Scientist: The target is a YdhG-like domain-containing protein from Cytophagia, with this sequence: MEEELFNQVRDTIISKHPEVTEGTMMSSPGIQLKGKNFAFFYKRSLTVRLGRDFEPESEGIHKYELLNPFKTKPPLKDWFVISYEEAEKWPMLAEIALNQMRSSK

The starting nanobody is: QVQLVESGGALVQPGGSLRLSCAASGFTFDYYVDSWYRQAPGKEREWVAAITEGIGGTSYEDSVKGRFTISRDDARNTVYLQMNSLKPEDTAVYYCARWVRLNGGHATYWGQGTQVTVSS

Modelled complex:
């Protein structure tokens, strides 16, 4: 269910954007632009680099958290773990993350 | 041998409608991402819409949302693009594309294109 949707989102974005490739991040399947991940499948969720200024609730997204790979530090501010409860938003969020990465050069 | 064949392109007036068809044959995979692209004279080919299975099913370029509908009939192995409220800016050769996942990669197959002209 969750992994199947991630794979569909990945395949769709690759089919649309020739420069987007598969990769890995934290030993999980990932999606990359020019060798840099902007999304990956983690904790049965879509984990995406939406940027520090992204406001999930303005897009109607309520089931999310910031990615925290640390034991004793605050979470990263630009990576969001988006629950499968928000599955209908996953394709849009992957596109936003891709566009953010294109803009930041 | 795989093949995609588009049909349905025509000359129409602004505000008109067309339905494009893309007949697929020779494909032996269980999963496809099917898309429509278009290329206006002097411009690069641009993505219009895509369809796949599951919850992420259909997606559209912003300029065609609400006017175009992509659909797929698996029994007939045919992909459709219903185009309503056509504008002169929709004038282009429309291409069907089928993306497939392979071991160690992926491939995209293209049709020959069908001409859509929107002019008064």
């Amino acid at each position: 269910m969750e992994e199947e949707l991630f794979n569909q989102v990945r395949d769709t974005i690759i089919s649309k954007h020739p420069e987007v490739t598969e990769g890995t991040m934290m030993s999980s399947p990932g999606i990359q632009l020019k060798g840099k991940n902007f999304a990956f499948f983690y904790k049965r969720s879509l984990t995406v680099r939406l940027g520090r200024d992204f406001e999930p609730e303005s897009e109607g997204i309520h089931k999310y958290e910031l990615l925290n790979p640390f034991k004793t530090k605050p979470p990263l501010k630009d990576w969001f773990v988006i629950s499968y409860e928000e599955a209908e938003k996953w394709p849009m969020l992957a596109e936003i993350a891709l566009n953010q990465m294109r803009s930041s050069k | 041998q795989v093949q995609l064949v588009e049909s349905g392109g025509a000359l129409v007036q602004p505000g008109g409608s067309l339905r494009l068809s893309c007949a697929a044959s020779g494909f032996t995979f269980d999963y496809y991402v099917d898309s429509w692209y278009r290329q206006a004279p002097g411009k690069e080919r641009e993505w219009v819409a895509a369809i796949t299975e599951g919850i992420g099913g259909t997606s559209y370029e912003d300029s065609v949302k609400g006017r175009f509908t992509i659909s797929r009939d698996d029994a007939r192995n045919t992909v459709y693009l219903q185009m309503n409220s056509l504008k002169p800016e929709d004038t282009a050769v429309y291409y069907c594309a089928r993306w497939v996942r392979l071991n160690g990669g992926h491939a995209t197959y293209w049709g020959q294109g069908t001409q859509v002209t929107v002019s008064s």

Colleague: Every structure and effect on binding here is a computer's prediction about the interface, not a measurement.

Scientist: Numbering each chain sequentially, what does Ile55→Leu in the binder's CDR2 do? The isoleucine rests against the target's Leu5.

Colleague: The predicted effect is positive, and this design becomes the template for further mutations. Leucine keeps that contact and reaches the target's Tyr84, which may explain the gain, although binder Tyr31 loses its packing against target Gln8 and Asp11.

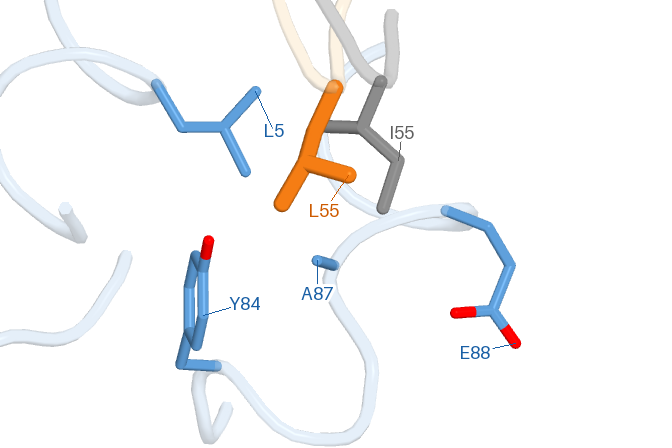
Ile55→Leu, with the old side chain gray, the new one orange, and target Leu5, Tyr84, Ala87 and Glu88 blue. These views use one predicted model apiece and draw its polar contacts as dashes; a bond that most other predictions lack is treated as absent in the text.

Scientist: And Gly57→Leu, in the same loop? The glycine has no steady contact with the target.

Colleague: The modelled interaction gets stronger, so Leu57 joins the template. It lies against target Leu5, Gln8, Val9 and Pro91, probably covering a largely nonpolar helical patch. Target Gln8 also gains contacts with binder Thr52 and Leu55, while losing its hydrogen bond to the Glu53 backbone.

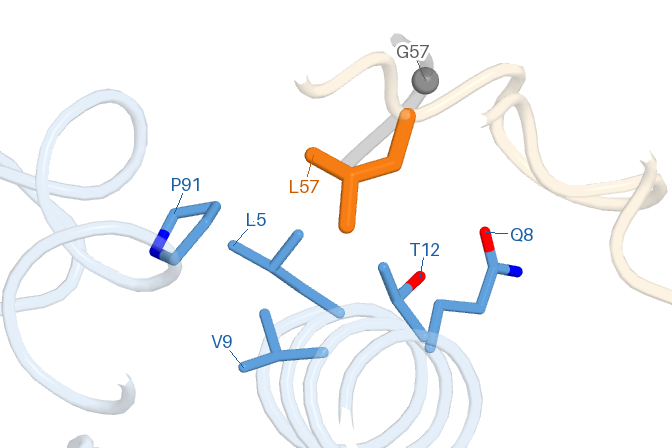
Gly57→Leu beside target Leu5, Gln8, Val9, Thr12 and Pro91.

Scientist: What happens on that patch with Leu57→Gln?

Colleague: That is a predicted loss, and leucine stays. Glutamine keeps only the contact with target Leu5; its polar amide probably suits this surface less well.

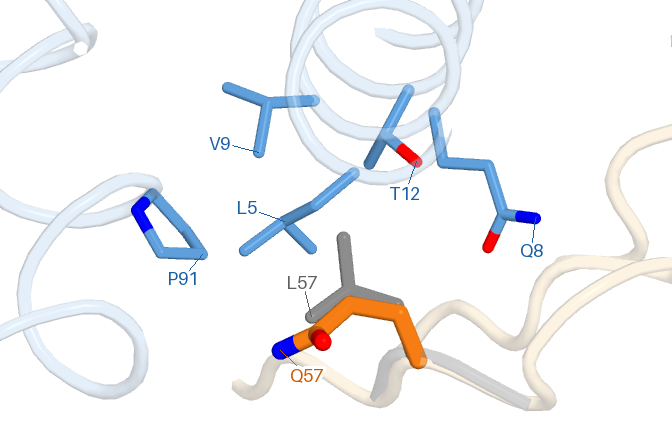
Leu57→Gln among target Leu5, Gln8, Val9, Thr12 and Pro91.

Scientist: Gly54 in CDR2 only grazes target Gln8. What about Gly54→Ala?

Colleague: It is predicted to diminish binding and is dropped. Alanine merely brushes target Glu4 and Gln8, so contacts don't explain the loss. The loop may need glycine's backbone freedom.

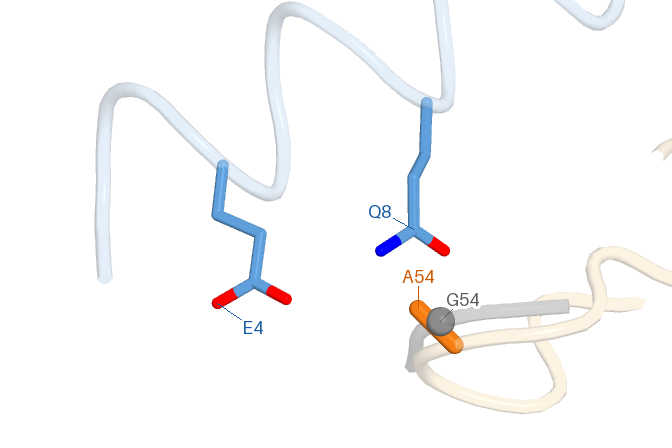
Gly54→Ala near target Glu4 and Gln8.

Scientist: In CDR3, Arg101 forms salt bridges with target Asp11 and Glu22, close to the target's like-charged Arg10. How does Arg101→Lys fare?

Colleague: Predicted binding is about the same, and the template keeps arginine. Lysine makes both bridges and also sits near Arg10, suggesting that either positive side chain serves.

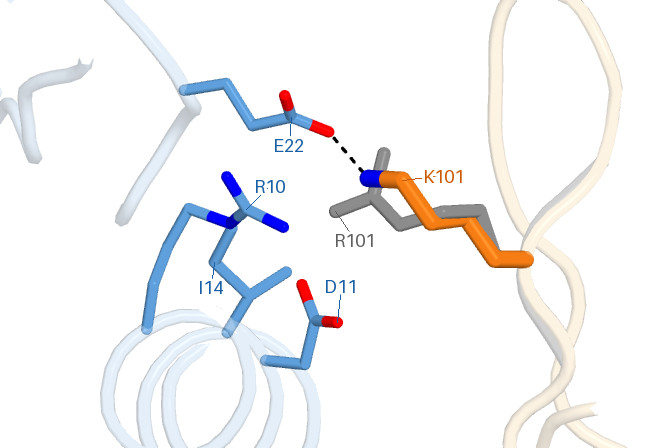
Arg101→Lys with target Arg10, Asp11, Ile14 and Glu22.

Scientist: Suppose Arg101→Lys, at those bridges, comes with Leu55→Val. Leu55 now touches target Glu4, Leu5 and Gln8, and its backbone hydrogen-bonds to Gln8.

Colleague: The pair is predicted to destabilize the complex and is not kept. The bridges and backbone bond survive, but valine no longer reaches Leu5. Since Lys101 alone is neutral, the shorter side chain at 55 is the likely cause.

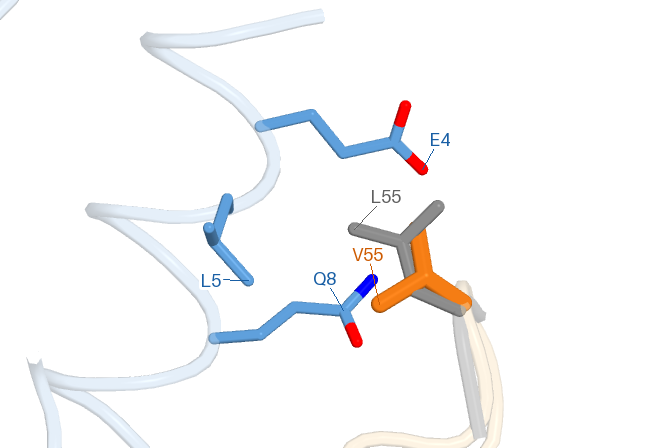
Leu55→Val beside target Glu4, Leu5 and Gln8.

Scientist: Thr52 in CDR2 both packs against target Gln8 and hydrogen-bonds to it. What does Thr52→Ser do?

Colleague: The modelled interaction gets weaker, so threonine remains. Serine keeps the hydrogen bond, and the binder's Glu53 backbone adds one to Gln8, but the packing at 52 is gone. Threonine's methyl group seems to matter.

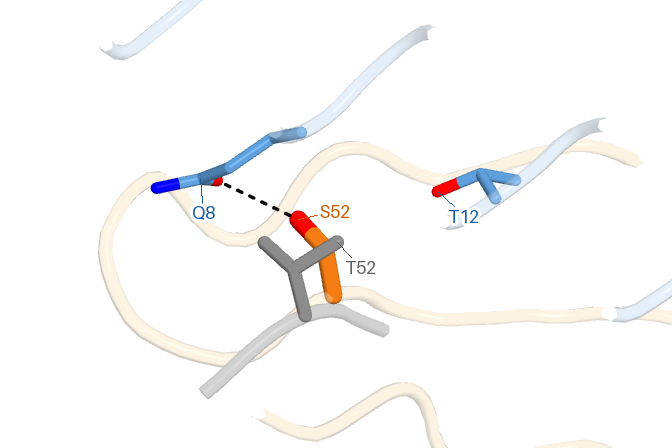
Thr52→Ser with target Gln8 and Thr12.

Scientist: And Gly56→Asp, where the CDR2 glycine just skims target Gln8?

Colleague: The predicted effect is neutral, leaving the template unchanged. Aspartate also just skims Gln8, and the Glu53 backbone bond appears again. The new charge probably sits too far out to matter.

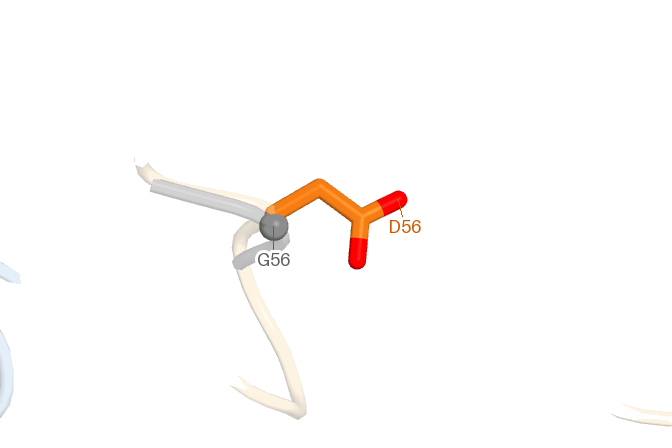
Gly56→Asp, with no target residue close enough to draw.

Scientist: Back at Thr52, with its packing and hydrogen bond to target Gln8, what about Thr52→Gln?

Colleague: That brings a large predicted loss, and it is discarded. Glutamine still lies against Gln8 but hydrogen-bonds to target Thr12 instead. Gln8 loses its bond to the binder's Leu55 backbone and gains one to that of Glu53. The longer side chain may disrupt a close fit around Gln8.

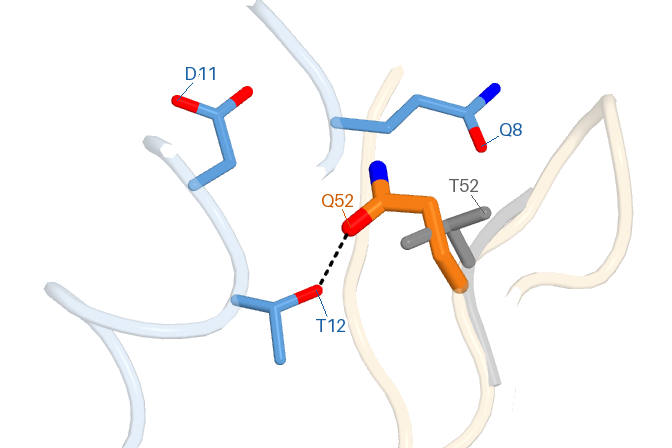
Thr52→Gln near target Gln8, Asp11 and Thr12.

Scientist: Glu53 in the template's CDR2 has no lasting target contact. What comes of Glu53→Ser?

Colleague: It is predicted to boost binding and is carried forward. Serine has no lasting contact either, so the contacts offer no explanation. Removing a negative charge near an acidic stretch of the target might help.

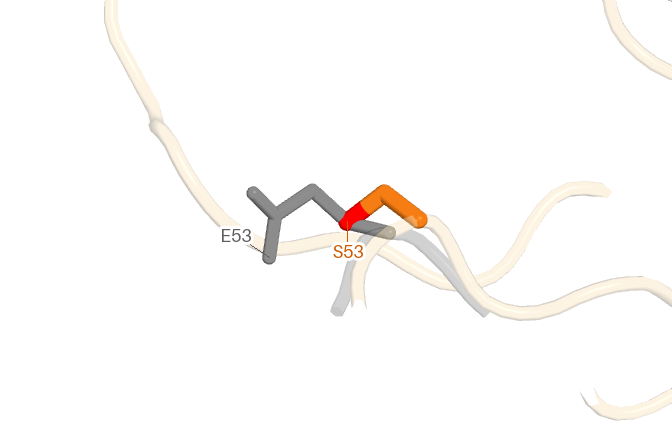
Glu53→Ser, with no target residue near enough to show.

Scientist: What about Leu55→Ile together with Ser59→Thr, also in CDR2? Leu55 lies against target Glu4, Leu5 and Gln8, while Ser59 hardly meets target Thr12.

Colleague: Together they are predicted to stabilize the complex, and both enter the template. Isoleucine keeps leucine's contacts, including the backbone bond to Gln8, and Thr59 settles against target Thr12 and Pro91. That added packing is a plausible reason, but neither mutation is tested alone on this template.

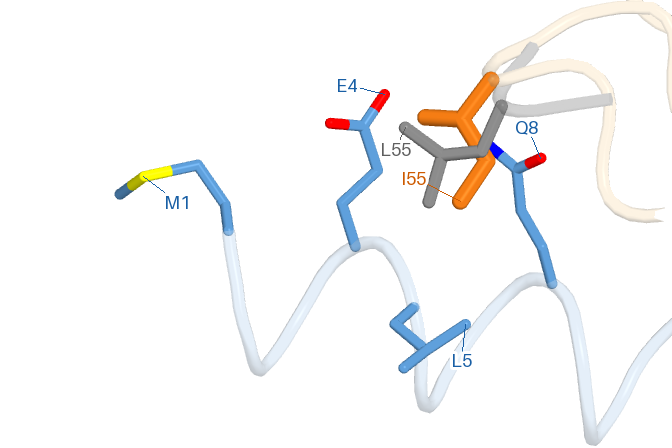
Leu55→Ile with target Met1, Glu4, Leu5 and Gln8.

Scientist: With Ile55 holding those contacts, how does Ile55→His do?

Colleague: The predicted effect is negative, so isoleucine stays. Histidine only grazes target Glu4 and Gln8, without the Leu5 contact or backbone bond. Binder Tyr31, which touches target Gln8 and Asp11 in this template, loses both. A flat, polar ring probably fits here less well than an aliphatic chain.

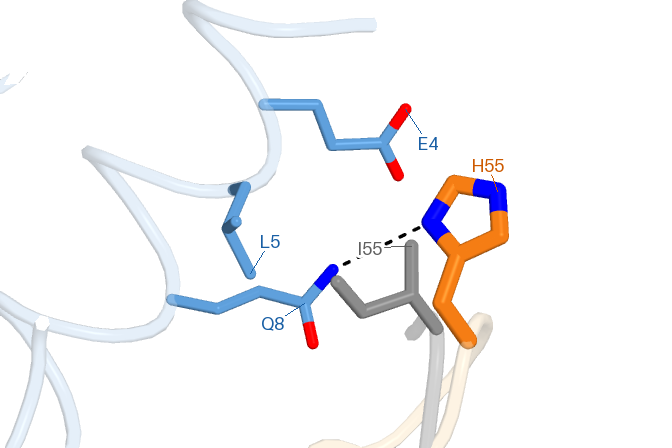
Ile55→His beside target Glu4, Leu5 and Gln8.

Scientist: And Gly54→Leu with Arg101→His? The glycine brushes target Gln8, and the arginine bridges to target Asp11 and Glu22.

Colleague: The modelled interaction weakens, and neither is kept. Leu54 makes only glancing contact with target Glu4 and Gln8. His101 trades the salt bridges for a hydrogen bond to Glu22, and binder His106 comes off target Ile14. Lost charge, lost loop flexibility or both could be responsible.

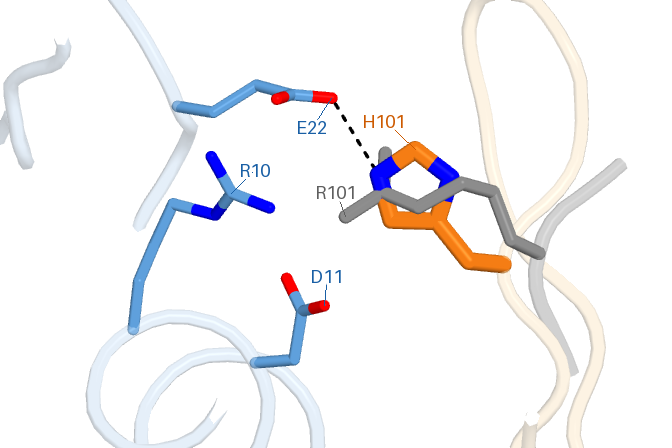
Arg101→His in the paired design, with target Arg10, Asp11 and Glu22.

Scientist: In the template, that CDR3 histidine leans on target Ile14. What does His106→Ser do?

Colleague: Predicted binding is essentially unchanged, and the template stands. Serine makes no steady contact, so that packing seems dispensable, perhaps because binder Trp99 also covers Ile14.

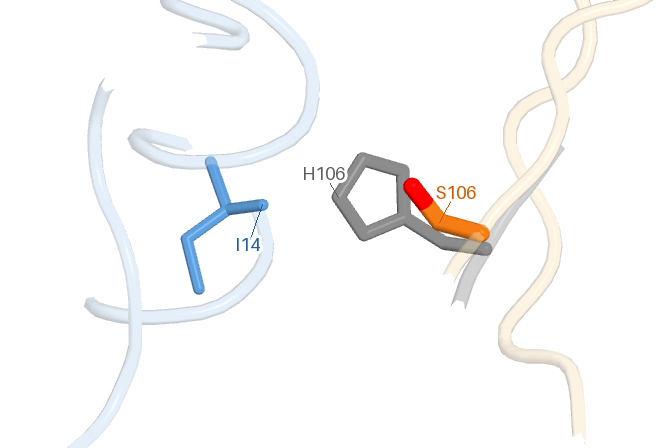
His106→Ser near target Ile14.

Scientist: In CDR1, what about Tyr31→Asn with Ser35→Gly? Tyr31 packs against target Gln8 and Asp11 and hydrogen-bonds to the latter; Ser35 lightly touches target Ser15.

Colleague: They are predicted to diminish binding and are set aside. Neither new residue holds a target contact, though binder Val33 picks up target Thr12. Losing the tyrosine's contacts may be costly, but that can't be separated from the effect of glycine at 35.

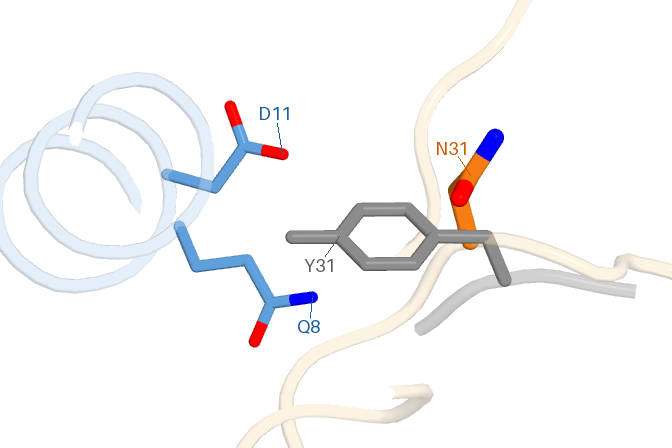
Tyr31→Asn with target Gln8 and Asp11.

Scientist: How does Arg101→His fare alone, at the bridges to target Asp11 and Glu22?

Colleague: It gives a predicted loss, so arginine remains. Histidine scarcely reaches either acid. Given that lysine is tolerated, the position seems to need a long, positive side chain, and histidine is shorter and mostly uncharged.

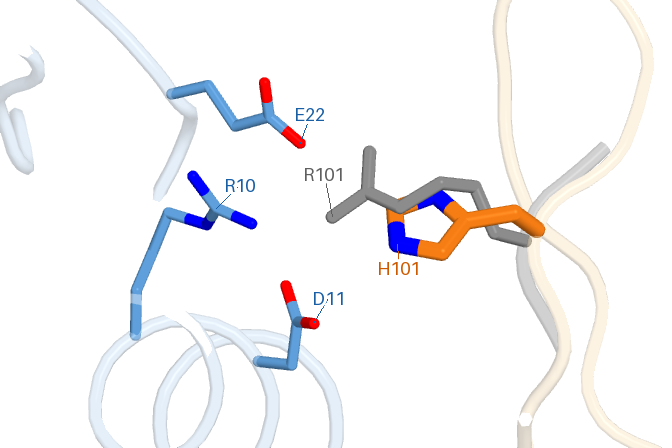
Arg101→His alone, with target Arg10, Asp11 and Glu22.

Scientist: Trp99 in CDR3 lies across target Asp11, Ile14 and Ser15. What follows from Trp99→His?

Colleague: It is predicted to destabilize the complex and is not adopted. Histidine retains only Ser15, and binder Arg101 loses its bridge to Asp11. Binder Gly104 gains a backbone-to-backbone hydrogen bond with target Glu22, and binder His106 adds packing against Asp11 and Ser15, but these apparently can't replace the larger ring.

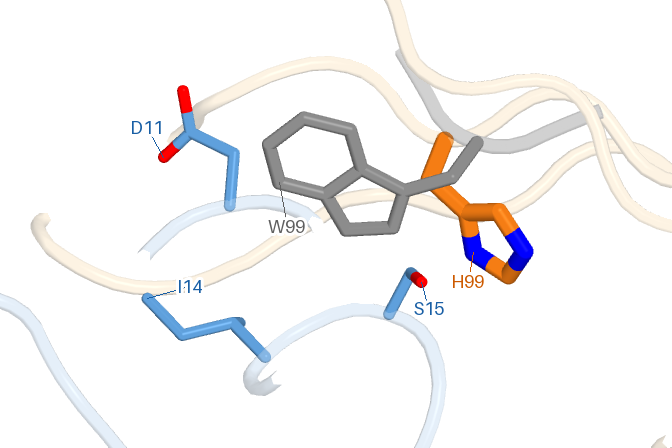
Trp99→His beside target Asp11, Ile14 and Ser15.

Scientist: And Leu57→Ile? The leucine currently sits against target Leu5, Gln8 and Val9.

Colleague: The predicted effect is negative, and leucine is retained. Isoleucine touches the same residues, so contacts alone don't account for it. Branching next to the backbone may fit this spot less comfortably.

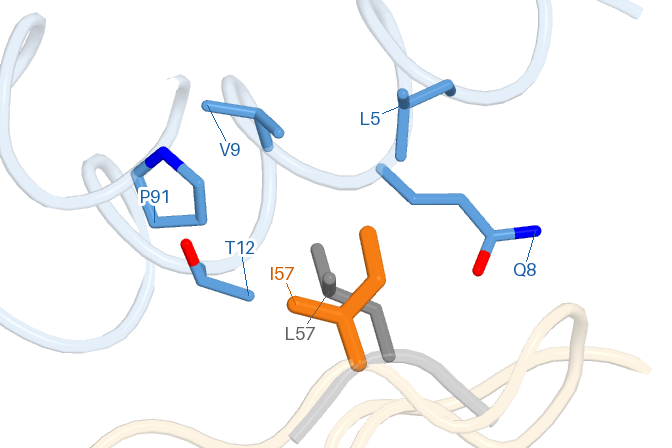
Leu57→Ile among target Leu5, Gln8, Val9, Thr12 and Pro91.

Scientist: Which design comes out best overall?

Colleague: The template carrying Glu53→Ser, Gly57→Leu and Ser59→Thr, with position 55 back at isoleucine. It shows a large predicted gain over the start, and its interface is modelled with confidence.

Its sequence is: QVQLVESGGALVQPGGSLRLSCAASGFTFDYYVDSWYRQAPGKEREWVAAITSGIGLTTYEDSVKGRFTISRDDARNTVYLQMNSLKPEDTAVYYCARWVRLNGGHATYWGQGTQVTVSS

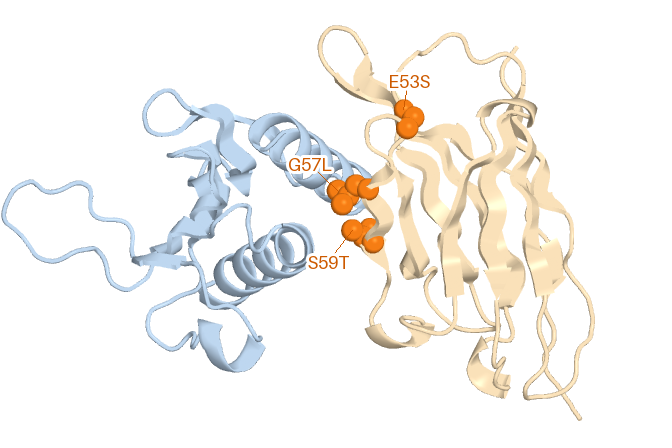
The whole final complex, with the target pale blue, the binder pale orange and the side chains that differ from the start as orange spheres.

Scientist: So what does this target want from a binder?

Colleague: The predictions favor close packing along the target's helix from Glu4 to Lys16. In CDR2, they favor leucine at 57 over target Leu5 and Val9, isoleucine or leucine at 55 to reach Leu5, and threonine at 52 to both pack against and hydrogen-bond to target Gln8. Serine is preferred to glutamate at 53, and Thr59 adds contact with target Thr12 and Pro91, though its own contribution is not isolated.

In CDR3, they favor tryptophan at 99 across target Asp11, Ile14 and Ser15, and arginine or lysine at 101 to bridge Asp11 and the target's strand residue Glu22. The binder's Tyr31 and Val33 also line the helix, while framework Tyr37 bonds to the Ser15 backbone and Trp47 rests on Lys16; none of these is varied alone. Serine at 106 and aspartate at 56 are tolerated.

The predictions argue against valine or histidine at 55, glutamine or isoleucine at 57, histidine at 99 or 101, and adding a side chain at 54. At 52 they disfavor serine and, most strongly of all, glutamine.